Target, the archaeal large ribosomal subunit protein uL29: MAALKTADIRNMSVEERNQKLKELRDELMHERGVSAMGGAPSSPGAIRALRLNIARILTVQKEEEEI
Starting binder, a nanobody (VHH): QVQLVESGGGSVQAGGSLRLSCVASGDLSDYDLVGWFRQAPGKEREGVAALVPSSGATYYADSVKGRFTVSLDNAKNTVYLQMNSLKPEDTALYYCAALDDELGYDDGLPDEYYWGQGTQVTVSA

Predicted complex (target, then binder):
Amino acid sequence: MAALKTADIRNMSVEERNQKLKELRDELMHERGVSAMGGAPSSPGAIRALRLNIARILTVQKEEEEI
Amino acid sequence: QVQLVESGGGSVQAGGSLRLSCVASGDLSDYDLVGWFRQAPGKEREGVAALVPSSGATYYADSVKGRFTVSLDNAKNTVYLQMNSLKPEDTALYYCAALDDELGYDDGLPDEYYWGQGTQVTVSA
């Protein structure tokens, strides 16, 4: 999972950031469900990468006072 | 902070069915993952079935696929485990669990599972 760039996140609309956040959260929850059952991740460090990208979006949302 | 109370355990013959219930004190739809784990004597706790409240997606251990079904009733704030075609190897203490994964401005705290007290399932040959 590639790191999202903060500049790209800042160029998103409010709706685009919310949609991307939903997508990443869905992916994270999938990885969590697989891990809970003893399964292998989709790629090395997938959960960490997803958490970092989610954190980046939340940071911009807070800066923009959307949340 | 959620309290989880399991019920529905008991003794059953192989091939039988049981339905476990887990009533939560808090809104389970606010959690990232809810589900069931089990621990047999002398073994490590293992995941059995889980559900993602936000999407309804479900996950199962290979050993129970096709036999067990996890479901969530948001109105009753209850997660269920329907166990069919039970085998003696399903004998274990079954725990309800909920995962709250704090994201965003993470302070380094680990993921937190909240656990029930467990309900015993015993399957005789």

Every structure and every effect on binding described here was computed from models, not measured, and none has been tested at the bench. Residues are numbered sequentially along each chain.

The first candidate carried Tyr59Asp + Glu102Gln, and its predicted binding was far weaker than that of the starting design, which remained the current lead. Tyr59 sits in the binder's second binding loop, CDR2. In the lead it hydrogen-bonded to the target's His30 and lay against His30, Gly33 and Val34. Glu102, in the third loop, CDR3, only grazed the target's Arg51. With both edits in place the model could not settle on a trustworthy arrangement, so the new contacts are unknown. Aspartate is smaller than tyrosine, charged and without a ring, which probably suits this partly nonpolar surface poorly. Because the edits came together, the loss cannot be assigned to either one.

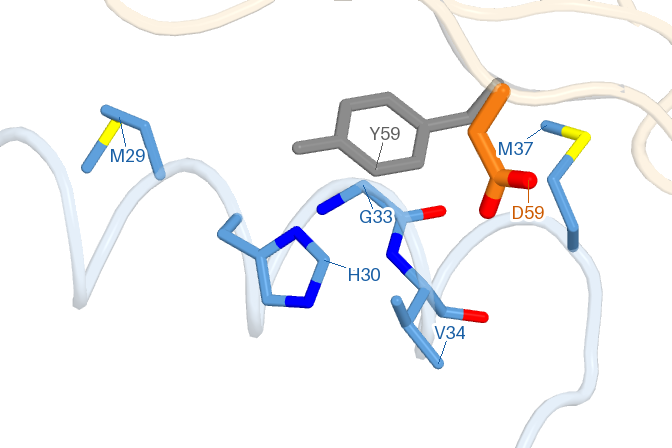
Tyr59Asp laid onto the earlier design's pose, with the old side chain in gray, the new one in orange, and the target's Met29, His30, Gly33, Val34 and Met37 in blue. Only one of the repeated predictions is pictured each time, with dashes for its possible hydrogen bonds; the discussion ignores those that don't recur across predictions.

Next came Tyr105Asp + Asp111Gly, both in CDR3. Predicted binding was essentially unchanged, and the current lead stayed as it was. Tyr105 had made no steady contact with the target; Asp105 gained a hydrogen bond from its backbone to the target's Arg51. Asp111 had formed salt bridges with the target's Arg32 and Arg51, whereas Gly111 had only slight contact with either. Glycine has no charge to offer an arginine, so one plausible reading is that the new backbone bond offset the lost salt bridges. The pair was modeled together, so that balance is an inference.

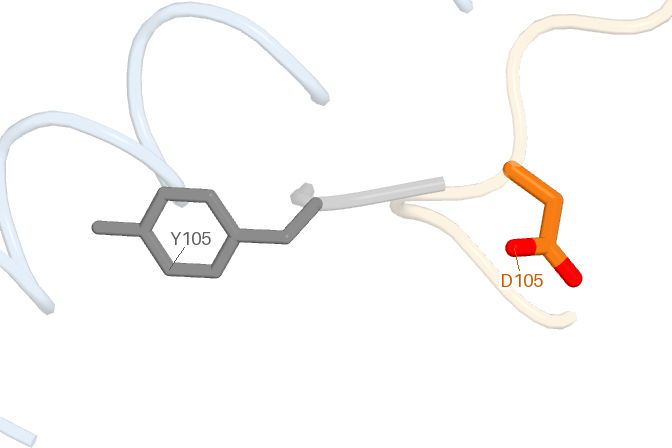
Tyr105Asp, with the old binder laid onto the new pose; no target residue is close enough to be drawn.

The following candidate made a single edit, Leu109Gly, also in CDR3. It was predicted to bind more tightly than the current lead, and it became the new one, so Gly109 was carried forward. Leu109 had no steady contact with the target. Gly109 made a hydrogen bond from its backbone to the target's Arg51. Glycine has no side chain and is unusually flexible, which may have let this stretch of the loop approach the arginine. A residue can therefore matter through its backbone even when its side chain contributes nothing.

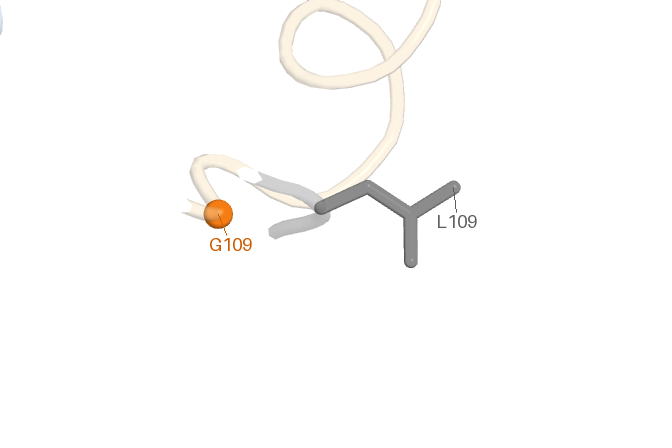
Leu109Gly, with the old binder laid onto the new pose; no target residue is close enough to be drawn.

Asp111Gly was then tried by itself on the new lead. Predicted affinity was lower, and the edit was dropped. In this lead, Asp111 formed salt bridges with the target's Arg32 and Arg51 and also rested against Arg32. Gly111 kept only faint contact with the two arginines. The neighboring Pro110 gained a backbone hydrogen bond to Arg32, but that evidently did not make up the difference in the prediction. Glycine removes both the negative charge and the side chain, and losing the two together probably cost the interface something here.

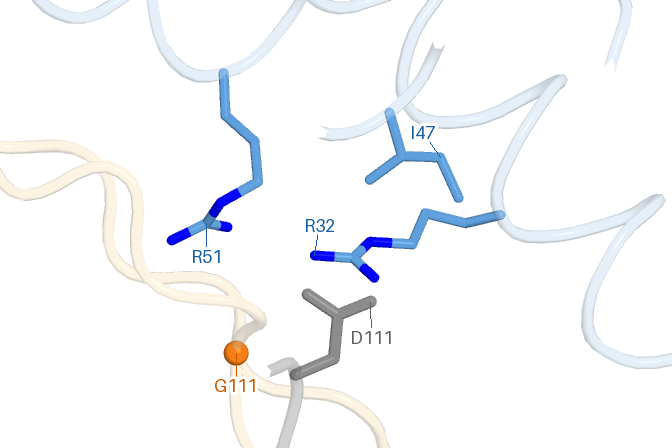
Asp111Gly near the target's Arg32, Ile47 and Arg51.

Gly104Asp, another CDR3 edit, was predicted to be tolerated: binding came out about level with the current lead, which was kept. Gly104 had given a backbone hydrogen bond to the target's Arg51. Asp104 instead skimmed the target's Ala55 and Leu58, two nonpolar residues that offer a charged side chain little. Elsewhere in the loop, Leu103 now lay against the target's Ile54 and Tyr105 against its Lys62. These gains may have compensated for the lost hydrogen bond, leaving no net change.

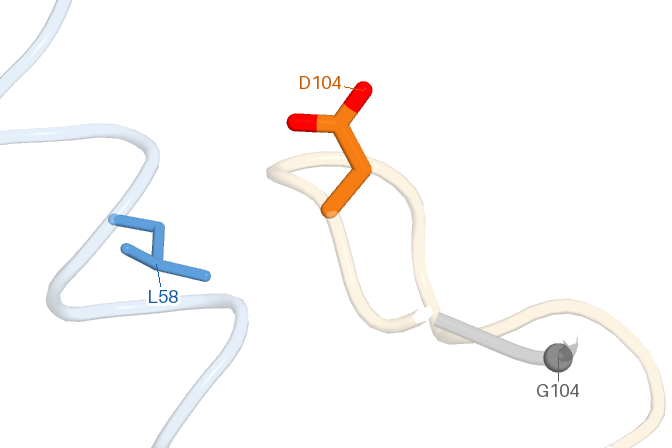
Gly104Asp, with the old binder laid onto the new pose, near the target's Leu58.

With Leu33Tyr, attention moved to the first binding loop, CDR1. The edit was predicted to be severely damaging, and the current lead stood. Leu33 had rested against the target's Gly33, a residue that happens to share its number. For Tyr33 the model gave no dependable placement, so its contacts cannot be described. Tyrosine is bulkier than leucine and carries a polar hydroxyl, and either feature may fit badly at a spot where a modest nonpolar side chain had been sitting.

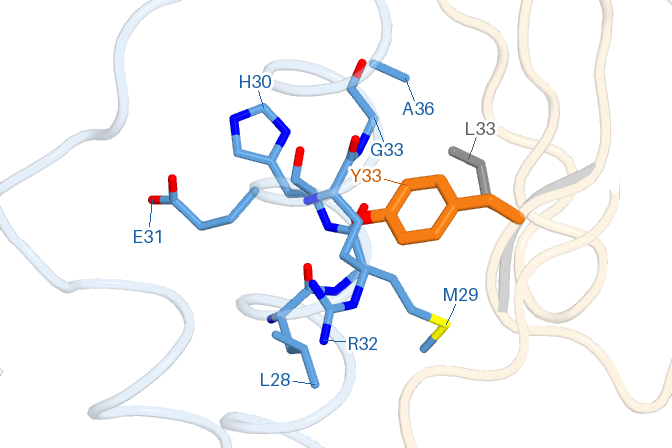
Leu33Tyr laid onto the earlier design's pose, near the target's Leu28, Met29, His30, Glu31, Arg32, Gly33 and Ala36.

Leu33Trp + Tyr105Asp followed, and predicted binding was again much reduced, so neither edit was kept. Before the change, Leu33 lay against the target's Gly33, and Tyr105 had only a light touch on the target's Arg51 and Leu58. Neither new residue could be placed reliably. Tryptophan is larger still than tyrosine, so excess bulk at position 33 is a reasonable suspicion. The candidate does not isolate it, although Tyr105Asp had been part of an earlier pair that left predicted binding unchanged.

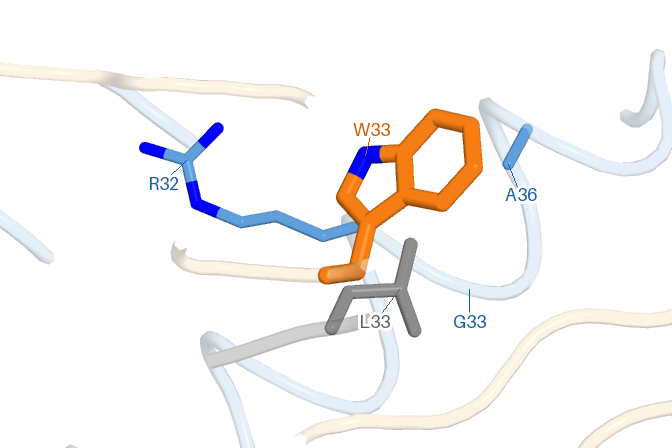
Leu33Trp near the target's Arg32, Gly33 and Ala36.

Tyr59Trp returned to CDR2 as a lone edit. Predicted binding was far weaker, and Tyr59 stayed in the current lead. That tyrosine hydrogen-bonded to the target's His30 and covered His30, Gly33 and Val34. The model found no reliable position for Trp59. Tryptophan keeps an aromatic ring system but is larger and lacks tyrosine's hydroxyl, so aromatic character alone seems not to be enough at this position.

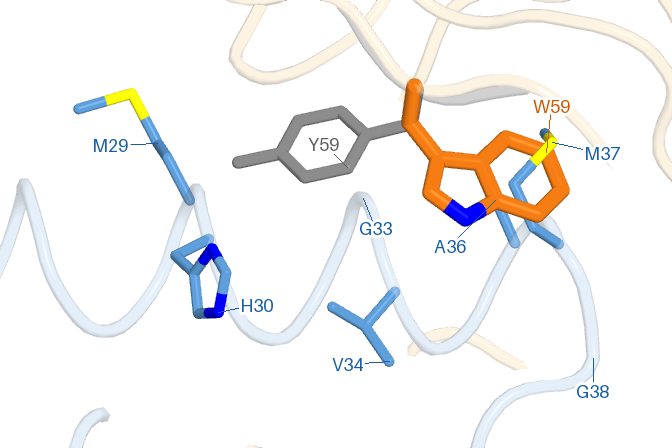
Tyr59Trp laid onto the earlier design's pose, near the target's Met29, His30, Gly33, Val34, Ala36, Met37 and Gly38.

The next candidate combined Tyr59Arg + Asp101Gln. It was predicted to bind much more weakly than the current lead, which was retained. Tyr59 had its hydrogen bond and surface contacts around the target's His30, while Asp101, in CDR3, formed salt bridges with the target's Arg32 and Arg51. Neither replacement settled into a believable position. Glutamine is polar but uncharged, so it cannot form a salt bridge, and arginine brings a positive charge in place of an aromatic ring. Both changes look unfavorable on chemical grounds, but the candidate cannot say how much each one cost.

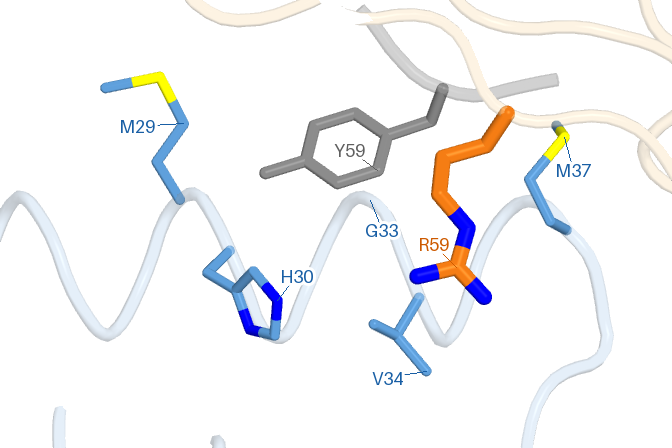
Tyr59Arg near the target's Met29, His30, Gly33, Val34 and Met37.

Leu33Asn tested a polar side chain in CDR1. Predicted affinity was far lower, and Leu33 was kept in the current lead. The leucine's contact was with the target's Gly33; the asparagine's contacts could not be modeled with any confidence. Asparagine is close to leucine in size but strongly polar, so bulk is not the likely problem in this case. Loss of nonpolar character is the simpler inference.

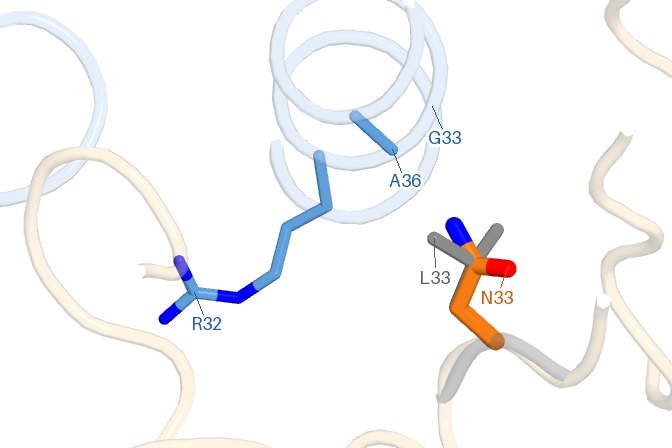
Leu33Asn laid onto the earlier design's pose, near the target's Arg32, Gly33 and Ala36.

Val52Asn made a similar exchange in CDR2, and it too was predicted to be severely damaging. The current lead did not change. Val52 had nestled against the target's Met29, one nonpolar side chain against another. Once again the new residue had no trustworthy placement. Asparagine's polar amide is a poor partner for methionine, which probably accounts for at least part of the loss.

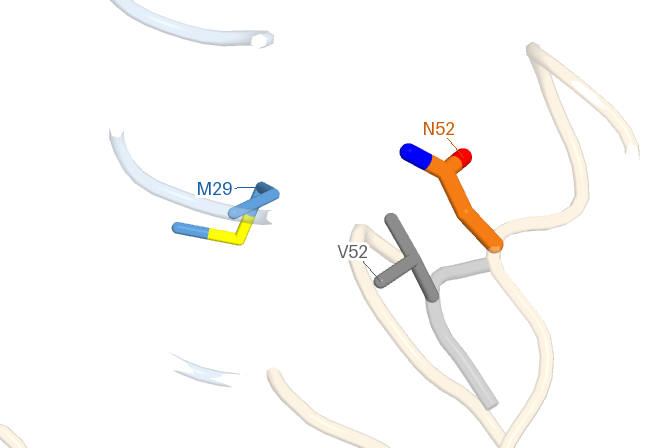
Val52Asn near the target's Met29.

Then came Asp111Val + Tyr113Trp, both in CDR3. Predicted binding was stronger, and the two edits entered the current lead together. Asp111 had made salt bridges with the target's Arg32 and Arg51 and rested against Arg32; Val111 touched both only lightly. Position 113 hardly changed, with tyrosine and tryptophan alike just reaching the target's Ala36. Elsewhere, Leu103 came to lie against the target's Ile54 and Tyr105 against its Lys62. The same two contacts had appeared with Gly104Asp without any predicted gain, so they do not explain the improvement by themselves. Valine, unlike the glycine tried earlier, keeps a nonpolar side chain at position 111, which may help, but the contacts leave the cause open and the credit is shared.

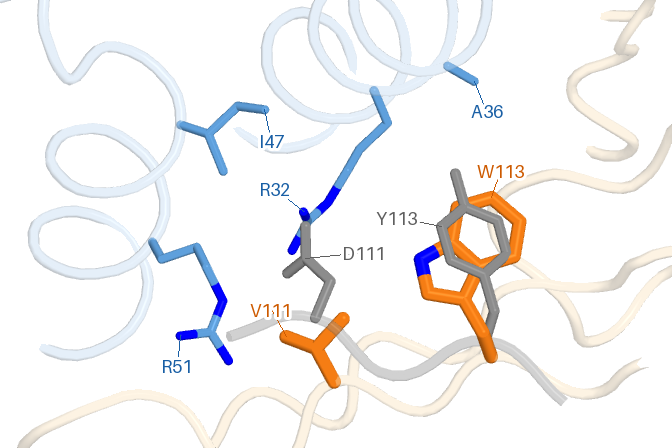
Asp111Val and Tyr113Trp near the target's Arg32, Ala36, Ile47 and Arg51.

Leu99Ile, at the start of CDR3, was about as small an edit as chemistry allows, yet predicted binding was greatly reduced. Leu99 remained in the current lead, where it lay against the target's Arg32. Ile99 made only marginal contact with that arginine. The two side chains have the same size and the same nonpolar character and differ only in where they branch, so shape is the likeliest culprit. Even so, one weakened contact seems thin grounds for so large a predicted loss.

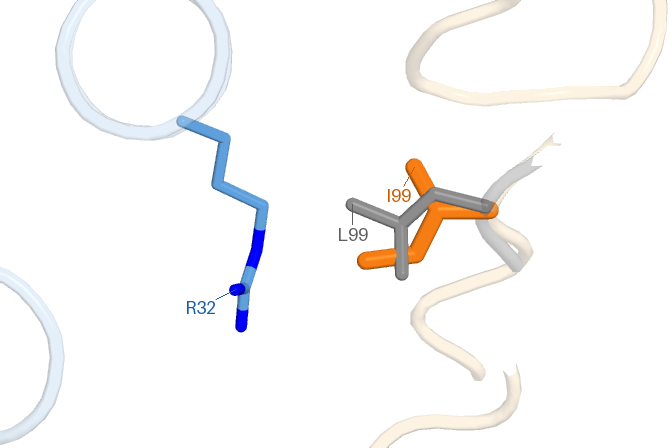
Leu99Ile near the target's Arg32.

With Asp107Tyr, predicted binding was unchanged, and the current lead kept its aspartate. Asp107, in CDR3, had rested against the target's Leu52. Tyr107 made looser contact with Leu52 and the neighboring Ala55. A large aromatic ring might have been expected to gain from these nonpolar residues, but the model showed no firm new contact, which is consistent with the flat result.

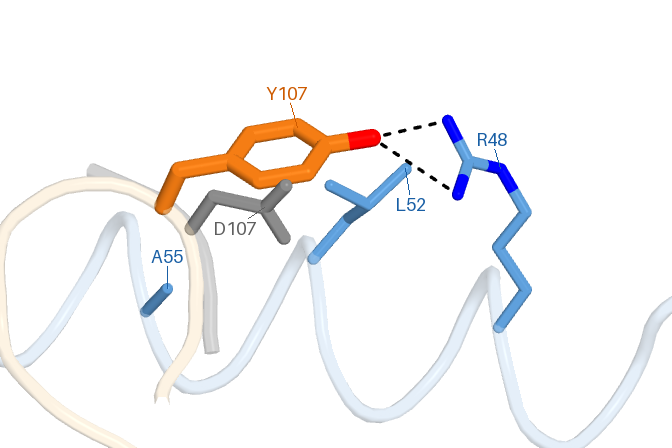
Asp107Tyr near the target's Arg48, Leu52 and Ala55.

Asp101Glu kept the charge in CDR3 and lengthened the side chain that carried it. This candidate was predicted to bind more tightly and became the current lead, so Glu101 was carried forward. Asp101 had formed salt bridges with the target's Arg32 and Arg51. Glu101 preserved both and also lay against the target's Leu28 and Arg51, while Leu103 gained contact with Leu28. Glutamate is longer than aspartate, and that extra reach probably added contact without giving up the charge pairing.

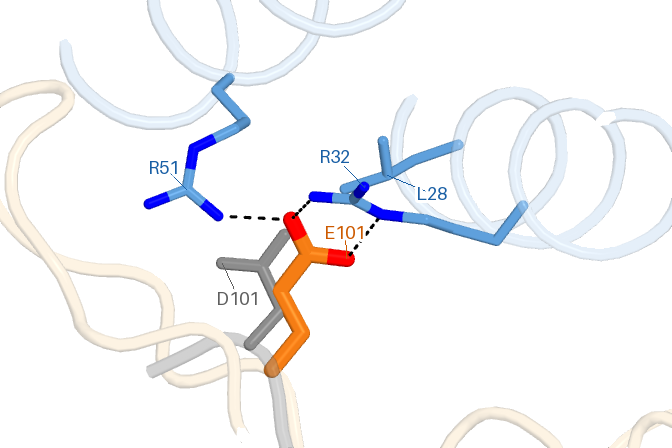
Asp101Glu near the target's Leu28, Arg32 and Arg51.

Gly109Ile put a bulky nonpolar residue back at a CDR3 position now held by glycine. Predicted binding was weaker, and Gly109 stayed. The backbone hydrogen bond from position 109 to the target's Arg51 survived the edit, as it can, since it does not depend on the side chain. What disappeared was a second backbone hydrogen bond to Arg51, made by Asp107. Isoleucine is bulkier and stiffer than glycine, and it may have disturbed the nearby loop.

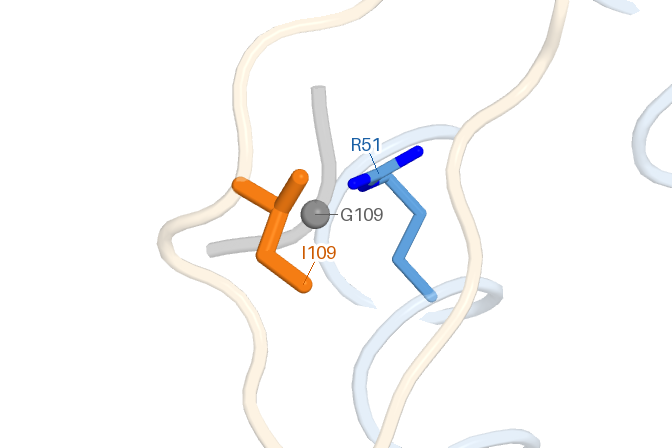
Gly109Ile near the target's Arg51.

Leu99Tyr was predicted to be damaging, and the current lead kept Leu99. On its own the new residue looked attractive: Tyr99 still rested against the target's Arg32 and added a hydrogen bond to it. The surroundings shifted, however. Leu33 reached the target's Met29 and Arg32, and Glu101 reached Met29, but Val52 lost its contact with Met29, and Leu103 lost Leu28 and Arg51. Tyrosine's greater size may have pushed neighboring residues out of a better arrangement, so a local gain came with a predicted loss overall.

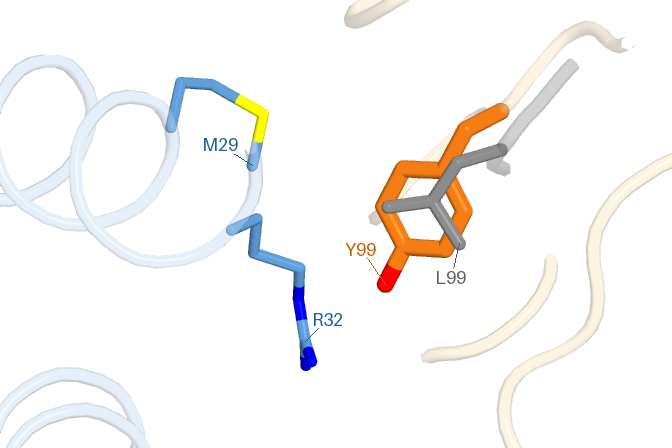
Leu99Tyr near the target's Met29 and Arg32.

Ala57Ile, in CDR2, left predicted binding about where it was, and the current lead was not replaced. Neither Ala57 nor Ile57 had any steady contact with the target. Added nonpolar bulk can help only if it has something to press against, and here the model showed nothing within reach.

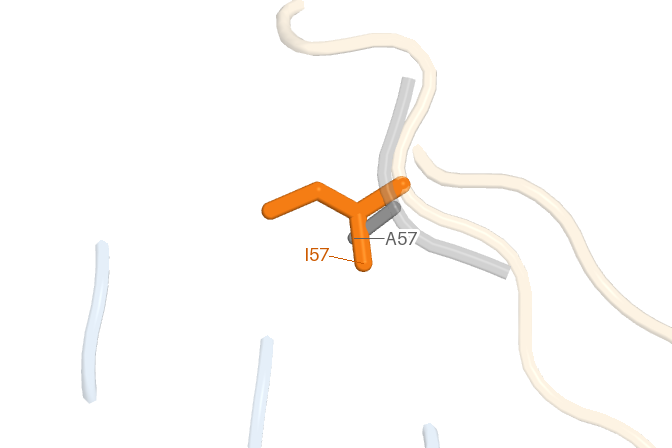
Ala57Ile, with no target residue close enough to be drawn.

Tyr59Ser was predicted to bind far more weakly than the current lead, so the tyrosine stayed once more. Tyr59 had its hydrogen bond to the target's His30 and its contacts with His30, Gly33 and Val34. Ser59 could be placed, but it only brushed the target's Gly33 and Met37. Serine keeps a hydroxyl but is far smaller and has no ring, so a hydroxyl without tyrosine's size and aromatic surface appears to be insufficient.

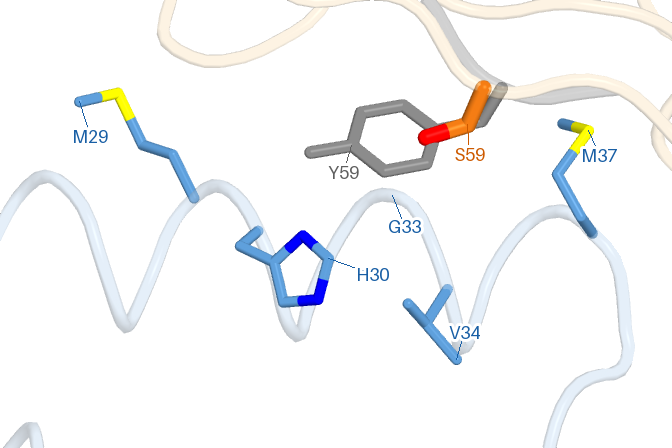
Tyr59Ser near the target's Met29, His30, Gly33, Val34 and Met37.

No further candidates were tried, so the best design overall was the lead that carried Asp101Glu, Leu109Gly, Asp111Val and Tyr113Trp. Its predicted binding was far stronger than that of the starting design, though the modeled interface deserves only moderate confidence.

Final binder: QVQLVESGGGSVQAGGSLRLSCVASGDLSDYDLVGWFRQAPGKEREGVAALVPSSGATYYADSVKGRFTVSLDNAKNTVYLQMNSLKPEDTALYYCAALDEELGYDDGGPVEWYWGQGTQVTVSA

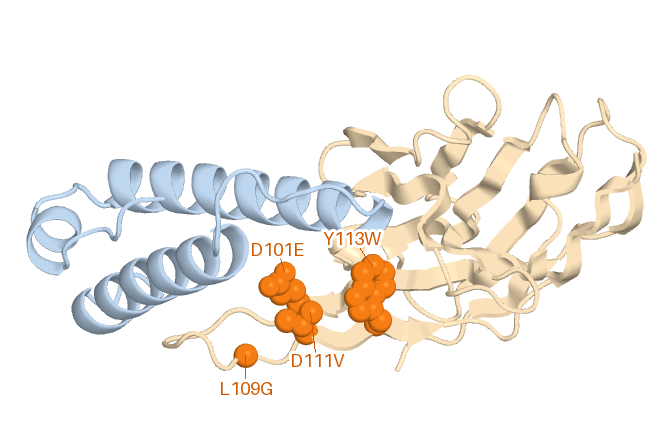
The whole final complex, with the target in pale blue, the binder in pale orange, and the side chains that differ from the start as orange spheres.

Taken together, the predictions favor a binder that meets this target with two kinds of surface. The first is a snug, mostly nonpolar patch from CDR1 and CDR2, facing the target's Met29, His30, Gly33 and Val34. Position 59 favors tyrosine, which offers a ring and a hydroxyl at once: tryptophan and serine, each tried alone, were both predicted to be far worse, and aspartate and arginine fared no better in pairs. Position 33 favors leucine. Polar asparagine and larger tyrosine both failed there in the models, and tryptophan did so alongside a second edit. Position 52 favors valine against Met29, with asparagine the only alternative tried.

The second surface is CDR3, facing the target's Arg32 and Arg51. Position 101 wants a negative charge, and the longer glutamate was predicted to do better than aspartate; uncharged glutamine appeared only in a poor pair. Position 99 favors leucine over both isoleucine and tyrosine. Position 109 favors glycine over leucine or isoleucine, apparently for the sake of the loop's backbone and not for any side-chain contact. Position 111 is less certain: glycine was worse than aspartate when tested alone, and valine was better only in company with Trp113, so the safest reading is to avoid leaving the position bare.

Other positions look more forgiving. Exchanges at 57, 104 and 107 left predicted binding about the same, which makes them reasonable places to vary for other purposes. What the predictions advise against is polar or oversized side chains in the CDR1 and CDR2 patch, loss of the acid at 101, and bulk at 109. They also suggest judging an edit by the whole interface, since a new hydrogen bond at one residue can coincide with lost contacts at its neighbors.